# Side-chain recognition between a nanobody and emfourin

The target is emfourin, a protealysin inhibitor from Aureibaculum: MFYNIHISGGFANIQREYEGKLDIDIQQKENLKKVLNNPNLVNENKNLTDAFVYDVKLNIDGKIYGATFNESTIPQEIVNLVDEIEKSTT

The starting binder is a nanobody (VHH): QVQLVESGGGLVQAGGSLRLSCAASERDGRVIEMGWFRQAPGKEREFVAAISMISRMPDYADSVKGRFTISRDNNKNTISLQMNSLKPEDTAVYYCAARVLYIYDGDTYYEDHWGQGTQVTVSS

The predicted pose of the binder on its target:
Amino acid sequence: MFYNIHISGGFANIQREYEGKLDIDIQQKENLKKVLNNPNLVNENKNLTDAFVYDVKLNIDGKIYGATFNESTIPQEIVNLVDEIEKSTT
Amino acid sequence: QVQLVESGGGLVQAGGSLRLSCAASERDGRVIEMGWFRQAPGKEREFVAAISMISRMPDYADSVKGRFTISRDNNKNTISLQMNSLKPEDTAVYYCAARVLYIYDGDTYYEDHWGQGTQVTVSS
């Protein structure tokens, strides 16, 4: 699986981009496809303007899946993926 | 409701090391980010380091990058700041901060909470 994840916001108003390849099993592929096909809008809650925004693009088996999340909408599957990417790059 | 308990400040010679610790008690919110700010006398509070409690990614001010390391404890809502190669310019009161996400009546809010501060003094 190929990933491109952009994270912005937080205390320091950061801009971070993660790009690479991660081998994942079939169950994780299906879980990620499910959460990315049911996107939540990053919108309207003005109280979250400084909070983190997660822009996620995955290439899974040649198909592109993408969605944008904030702190209140980010699925646990995406949180787990970011954690897994962190472990593989450090 | 949220309480921040800081520890680890003190006096150290230049080139020395200190480790700060902060634990946040949560009640009805989700801690989404924790970090450290510092304030020297007559200056504004400035960012030092932070870590997302969601993605676990650290971030640092340029002035401390490579010398300071922020880490998340396995315990919920606890962070540490390892400060190495300390300089007199690092002398300040260091404040722990936590950004907490709340949901109330269908609306989402966040609030920033601050510790009381701990003095770090680096002598030349």

The target site combines loops (including Gly10 to Ala12, Lys46 to Phe52, Glu71 and Ser72), strand residues such as Ile14, Arg16 and Tyr54, and a helical face running from Val79 to Lys87. Numbering is sequential along each chain and follows no antibody scheme.

All structures and binding outcomes here are computed predictions, and none comes from an assay. Each trial mutates the parent, the best design up to that point.

## 1. Glu33Arg/Ser55Lys

Positive charges replace the binder's Glu33 in CDR1 and Ser55 in CDR2. Their original contacts are unknown, because the starting design cannot be placed reliably on the target. The predicted effect is negative, and the parent stays. The variant's placement is also uncertain, so neither mutation can be singled out.

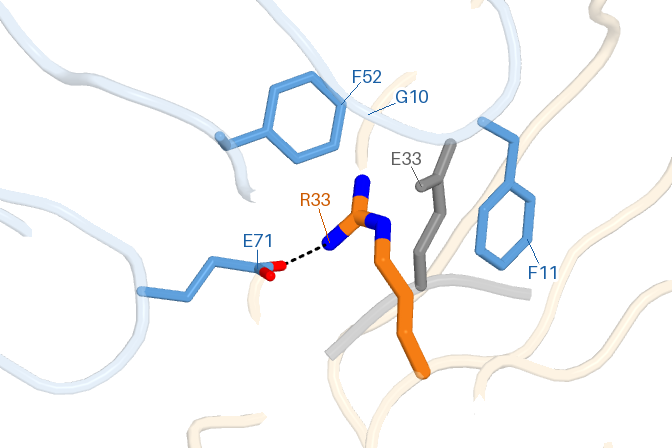
Glu33Arg, with the old side chain in gray, the new one in orange, and target Gly10, Phe11, Phe52 and Glu71 in blue. In every panel, a dashed line is a polar contact in that particular model; only those that persist from model to model count as bonds in the text.

## 2. Glu33Ser

The same glutamate, its partners still undefined, becomes a small, neutral serine. Predicted binding is reduced, and Glu33 is kept. No dependable complex emerges, but the result suggests that the glutamate's length or charge contributes something.

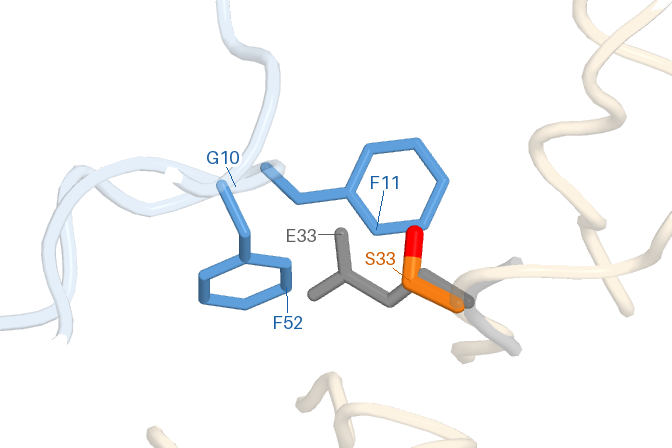
Glu33Ser with target Gly10, Phe11 and Phe52.

## 3. Ala98Ile

Ala98 in the binder's CDR3, which has no assignable contacts, becomes a bulkier, branched isoleucine. Predicted binding is essentially unchanged, and the parent stands. The binding geometry remains too uncertain to interpret.

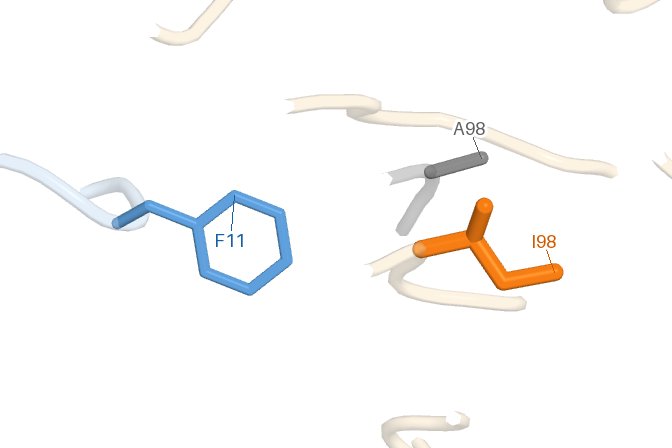
Ala98Ile with target Phe11.

## 4. Tyr110Met

A flexible methionine replaces the aromatic Tyr110 of CDR3, whose contacts are likewise unresolved. The mutation is computed to be about neutral and is not adopted. There is still no trustworthy complex from which to read a reason.

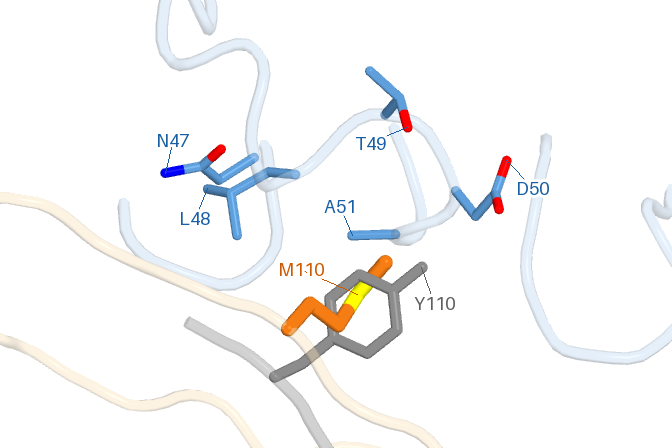
Tyr110Met beside the target loop from Asn47 to Ala51.

## 5. Pro58Thr

Pro58 in CDR2, with no established target partner, becomes threonine. Predicted binding is improved, and this variant becomes the parent.

The complex can now be modelled with confidence, and the backbone of Thr58 hydrogen-bonds to target Arg16. Proline restricts backbone geometry and lacks an amide hydrogen, so its removal plausibly lets this stretch of CDR2 settle against the target strand.

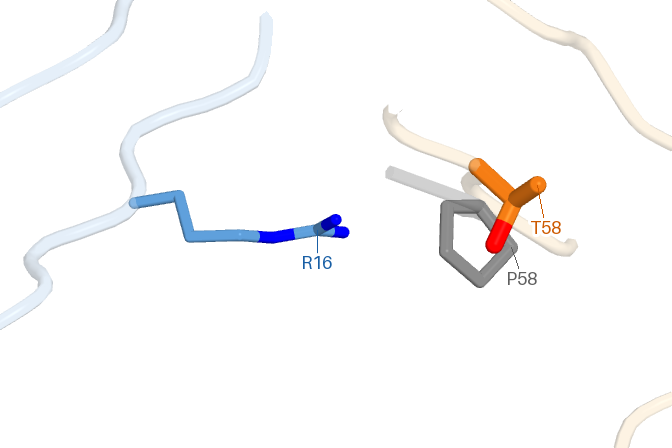
Pro58Thr with target Arg16.

## 6. Ser55Val

Ser55 in CDR2, which hydrogen-bonds to target Tyr54, becomes valine. The result is a large predicted gain, and the mutation is carried forward.

Val55 gives up the hydrogen bond and rests against target Tyr54, Val79 and Val82. Its binder neighbor Arg56 gains a backbone hydrogen bond to target Asp83 and contact with Asp83 and Lys87. The aromatic ring and valines form a largely nonpolar patch, and burying it is probably worth more than a hydrogen bond that must compete with water.

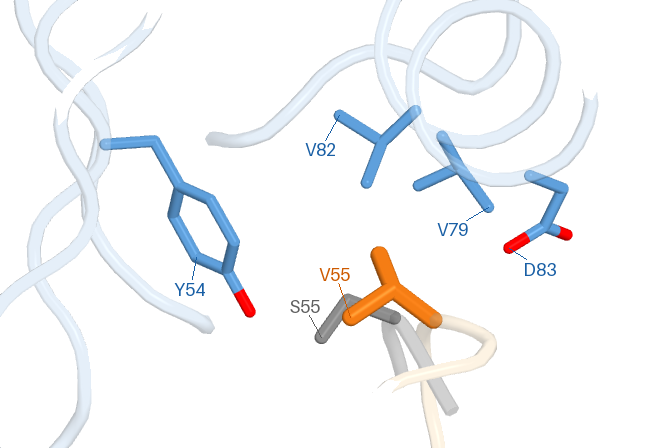
Ser55Val with target Tyr54, Val79, Val82 and Asp83.

## 7. Asp59Gly/Ala97Ile/Tyr110Asp

In the parent, Asp59 of CDR2 lies against target Ile14 and forms a salt bridge with Arg16. In CDR3, Ala97 touches target Phe11, and Tyr110 touches target Asn47 and Ala51. Changing them to glycine, isoleucine and aspartate is computed to be unfavorable, and the parent is retained.

Gly59 loses the salt bridge and only grazes Ile14. Ile97 still meets Phe11, Asp110 shifts to target Leu48, and binder Arg99 gains contact with target Asp50. The missing salt bridge is a plausible cost, although this trial does not isolate it.

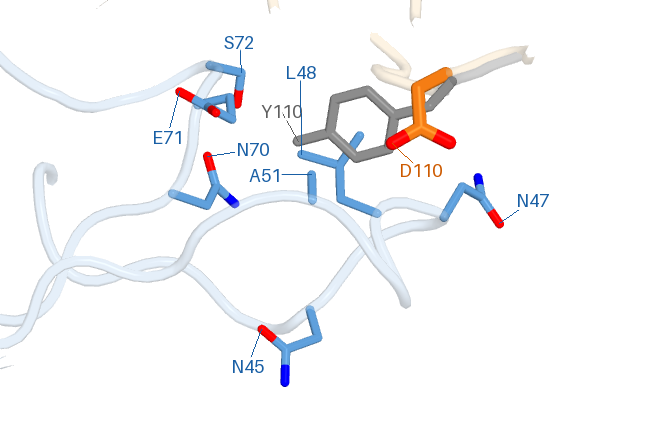
Tyr110Asp with nearby target residues, including Asn47, Leu48 and Ala51.

## 8. Arg56Thr/Tyr110Gln

Threonine replaces Arg56 in CDR2, and glutamine replaces Tyr110 beside target Asn47 and Ala51. The arginine lies along target Asp83, Glu86 and Lys87, close to the lysine's like charge. Predicted binding stays about level, so neither mutation is kept.

Thr56 preserves the backbone hydrogen bond to Asp83 and bonds to it through the side chain too, but leaves Lys87. Gln110 contacts target Leu48 and Thr49 and hydrogen-bonds to the backbone of Asn47 and Thr49. The new polar bonds may only repay the cost of shedding water, or the mutations may offset each other.

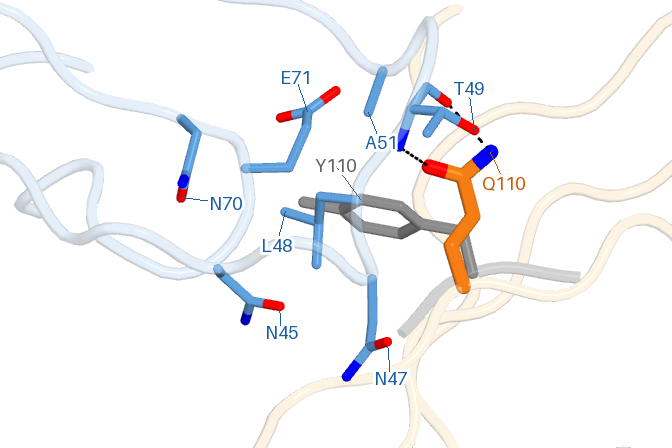
Tyr110Gln with target residues including Asn47, Leu48, Thr49 and Ala51.

## 9. Ile32Tyr/Asp59Glu/Ala97Tyr

Tyrosines replace Ile32 of CDR1, which touches target Glu71, and Ala97, which touches target Phe11. Asp59, the partner of target Arg16, lengthens to glutamate. The predicted effect is strongly negative, and the set is discarded.

Each new residue keeps its predecessor's partners, and binder Arg99 even gains a salt bridge to target Asp50. However, the binder's framework Phe47 loses Phe11, and its Arg56 loses both packing and backbone bonding to target Asp83. Added bulk may shift the binder on the site, though no single mutation can be blamed.

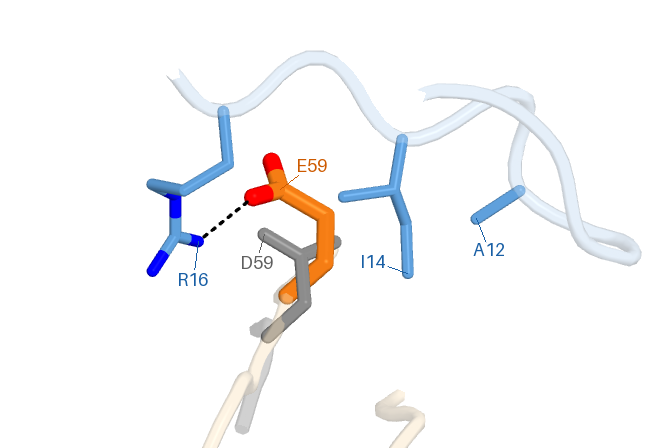
Asp59Glu with target Ala12, Ile14 and Arg16.

## 10. Ala50Ser

Ala50 in CDR2, another neighbor of target Phe11, acquires a hydroxyl group as serine. There is no appreciable predicted change, and alanine stays. Ser50 maintains the contact, which suggests that a small addition fits here without offering anything useful.

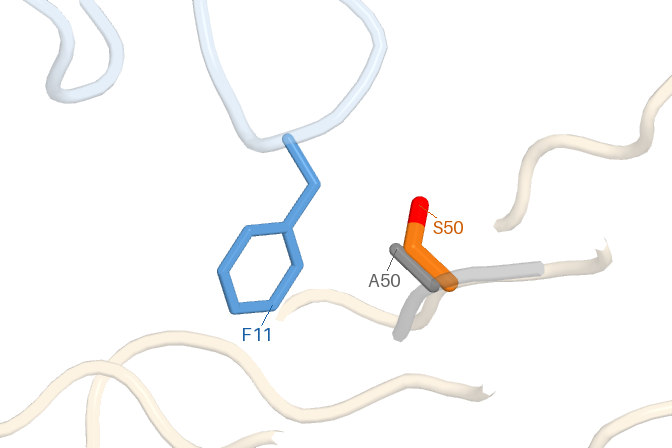
Ala50Ser with target Phe11.

## 11. Tyr110Phe

Binder Tyr110, resting on target Asn47 and Ala51, loses its hydroxyl to become phenylalanine. A predicted loss follows, and the parent is kept.

Phe110 retains those partners and adds target Leu48 and Asp50, so the contacts do not explain the result. A wholly nonpolar ring may be a poorer match for this partly polar loop.

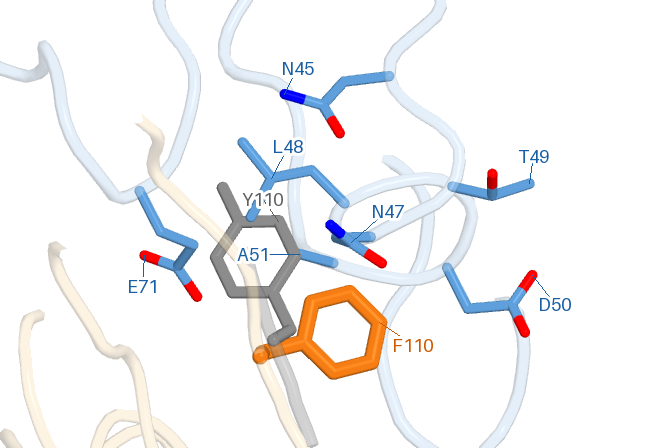
Tyr110Phe with target Asn45, Glu71 and the loop from Asn47 to Ala51.

## 12. Thr58Val

Binder Thr58, whose backbone bonds to target Arg16, becomes valine, similar in shape but without a hydroxyl. Predicted binding is effectively unchanged, and threonine remains.

Val58 makes the same backbone bond. This supports the inference that the gain in trial 5 comes from replacing proline and owes little to threonine's hydroxyl.

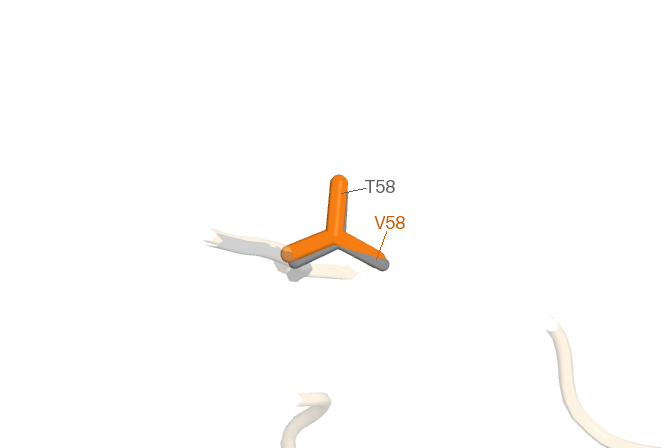
Thr58Val, with no target residue near enough to be drawn.

## 13. Ile32Val/Ile54Val/Tyr110Thr

Valines replace Ile32, which contacts target Glu71, and Ile54 of CDR2, which brushes target Glu71, Ile74 and Val79. Threonine replaces Tyr110 against target Asn47 and Ala51. The combination is computed to be favorable and becomes the parent.

Val32 keeps Glu71, Val54 remains in light contact and also skims target Tyr54 and Asp83, and Thr110 sits on target Leu48. Smaller side chains may let the surfaces fit more easily, but the credit belongs to the set.

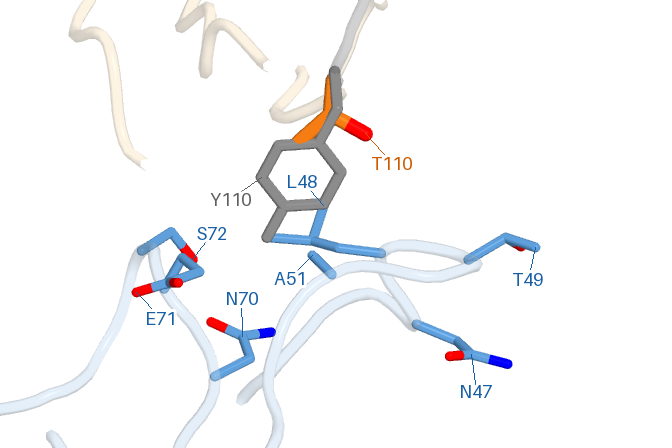
Tyr110Thr with target residues including Asn47, Leu48, Thr49 and Ala51.

## 14. Leu101Arg/Gly106Ala

In CDR3, arginine replaces Leu101, which lies against target Leu48 and Ser72, and alanine replaces Gly106, which has no persistent contact. Predicted binding is sharply reduced, and both mutations are dropped.

Arg101 turns to target Glu71 and hydrogen-bonds to its backbone, while Ala106 just reaches target Glu44. Binder Phe47 and Arg99 lose their packing against target Phe11 and Ala51, respectively. The cause could be the loss of leucine's nonpolar contact, of glycine's flexibility, or of both.

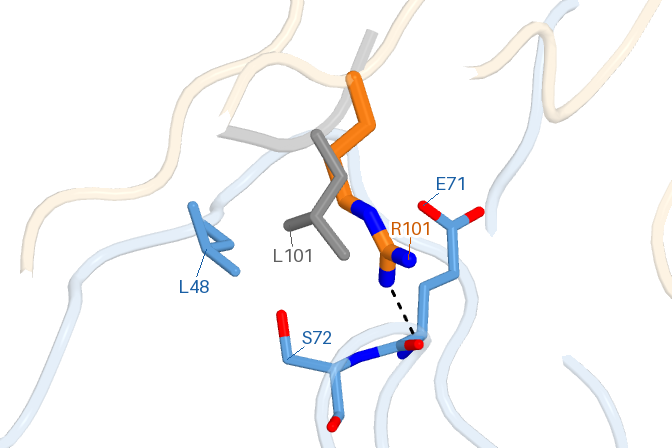
Leu101Arg with target Leu48, Glu71 and Ser72.

## 15. Glu33Arg

The charge reversal from trial 1 now comes alone. In this parent, Glu33 fits against target Gly10, Phe11 and Phe52 and hydrogen-bonds to the Phe11 backbone. The predicted loss is large, and glutamate is retained.

With Arg33, the binder can no longer be placed reliably. A carboxylate can accept a hydrogen bond from a backbone amide, whereas arginine's side chain is a bulkier donor and the serine of trial 2 is probably too short to reach.

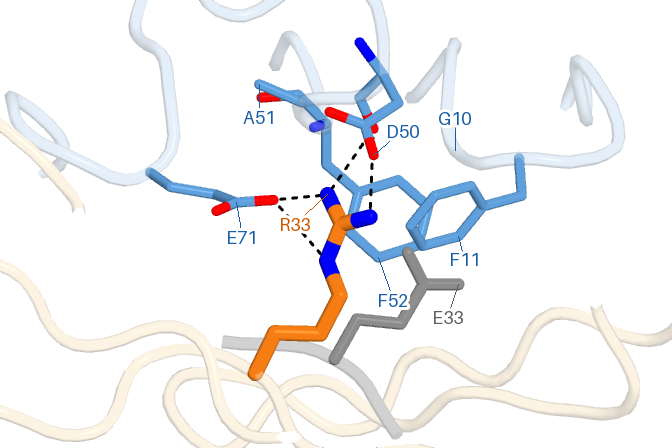
Glu33Arg with target Gly10, Phe11, Asp50, Ala51, Phe52 and Glu71.

## 16. Val54Phe/Tyr109Leu

Phenylalanine replaces Val54, which lightly touches target Tyr54, Glu71, Ile74, Val79 and Asp83. Leucine replaces Tyr109 of CDR3, which grazes target Leu48. The pair is computed to be highly unfavorable, and the parent stands.

Phe54 presses on Glu71 and Ile74, Leu109 skims target Lys46 to Leu48, and binder Arg99 loses target Ala51. The ring may wedge the surfaces apart, although an effect of Tyr109Leu cannot be excluded.

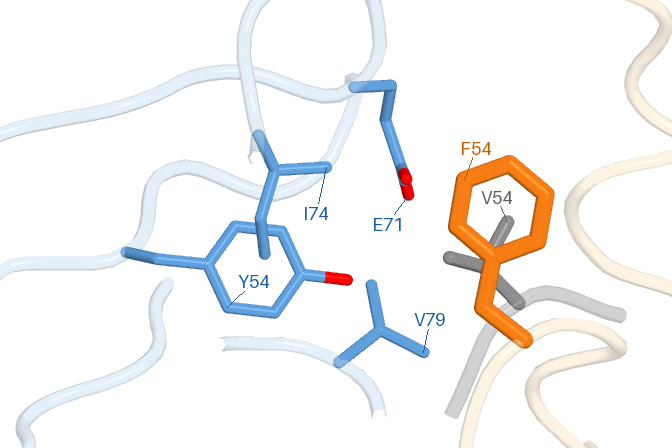
Val54Phe with target Tyr54, Glu71, Ile74 and Val79.

## 17. Val55Asn

Binder Val55, seated on target Tyr54, Val79 and Val82, becomes a polar asparagine. Predicted binding is greatly reduced, so valine stays.

Asn55 hydrogen-bonds to Tyr54, as serine does, but forfeits the nonpolar packing. Binder Arg56 also loses its backbone bond to target Asp83 and its contact with Glu86. This mirrors trial 6 and suggests that a hydrophobic residue here holds CDR2 against the target helix.

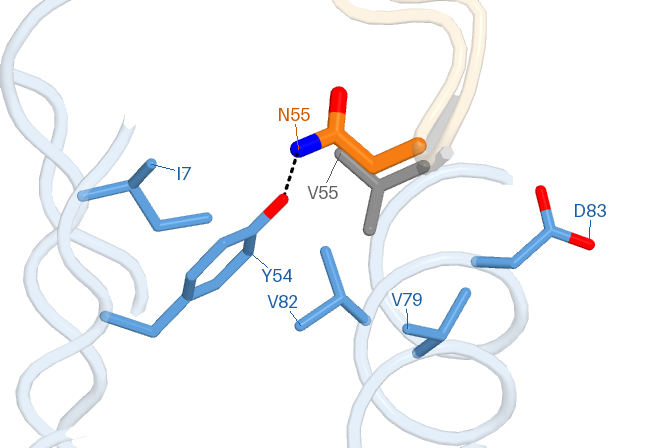
Val55Asn with target Ile7, Tyr54, Val79, Val82 and Asp83.

## 18. Arg56Ile/Thr108Pro

Isoleucine replaces Arg56 along target Asp83, Glu86 and Lys87. Proline replaces Thr108 of CDR3, which only brushes target Lys46, Leu48 and Ser72. The predicted effect is positive, and both mutations are kept.

Ile56 preserves the arginine's contacts, including the backbone bond to Asp83, so these evidently need no positive charge. Pro108 sits more firmly on Lys46 and Ser72 and may stiffen the loop. Either mutation, or both, could account for the gain.

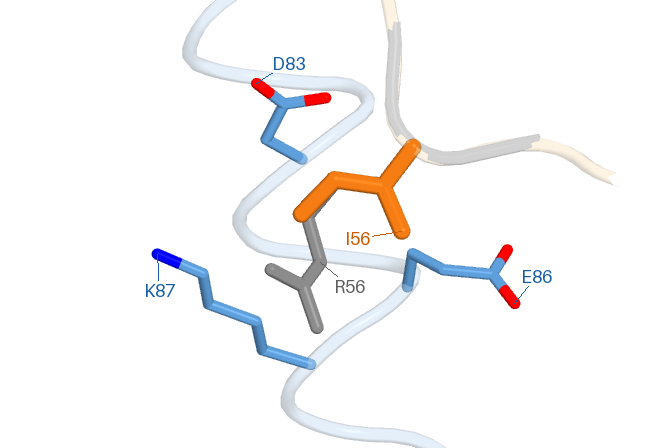
Arg56Ile with target Asp83, Glu86 and Lys87.

## The resulting design and the target's preferences

The best design overall is the product of trial 18: QVQLVESGGGLVQAGGSLRLSCAASERDGRVVEMGWFRQAPGKEREFVAAISMVVIMTDYADSVKGRFTISRDNNKNTISLQMNSLKPEDTAVYYCAARVLYIYDGDPYTEDHWGQGTQVTVSS

It carries Ile32Val/Ile54Val/Ser55Val/Arg56Ile/Pro58Thr/Thr108Pro/Tyr110Thr. Predicted binding is greatly improved over the start, and the interface is modelled with confidence.

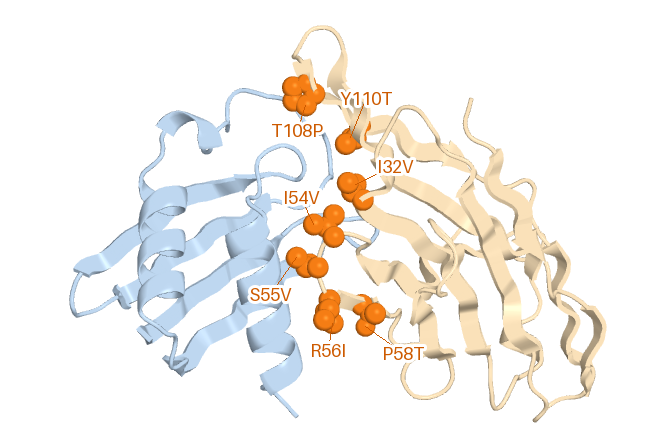
The whole final complex, with the target in pale blue, the binder in pale orange, and side chains that differ from the start as orange spheres.

The predictions favor a CDR2 that spans the target's helix and strands. The clearest preference is for a compact hydrophobic residue at binder position 55, where valine covers target Tyr54, Val79 and Val82. Positions 56 and 58 supply backbone hydrogen bonds to target Asp83 and Arg16 and allow some choice of side chain, with threonine or valine preferred to proline at 58. Binder Met57, never varied, lies against target Ile7, Ile14, Arg16 and Phe52, and an acidic residue at binder position 59 pairs with Arg16.

Target Phe11 is the other focus, surrounded by binder Glu33, Phe37, Phe47, Ala50, Ala97 and Arg99. Here the predictions favor glutamate at 33 and accept alanine or serine at 50. Evidence from combined mutations only points to alanine at 97, valine at 32 and 54, and isoleucine at 56. The same caution applies to Leu101, Pro108 and Thr110 in CDR3, which together cover target Lys46, Leu48 and Ser72, alongside a salt bridge from binder Asp107 to Lys46.

The predictions disfavor polar residues at binder position 55, arginine or serine at 33, and phenylalanine at 110. Less certainly, they disfavor aromatic bulk at 32, 54 and 97 and arginine at 101. Extra contacts alone do not assure a predicted gain, and the favored designs keep target Phe11 enclosed while CDR2 stays seated on the helix.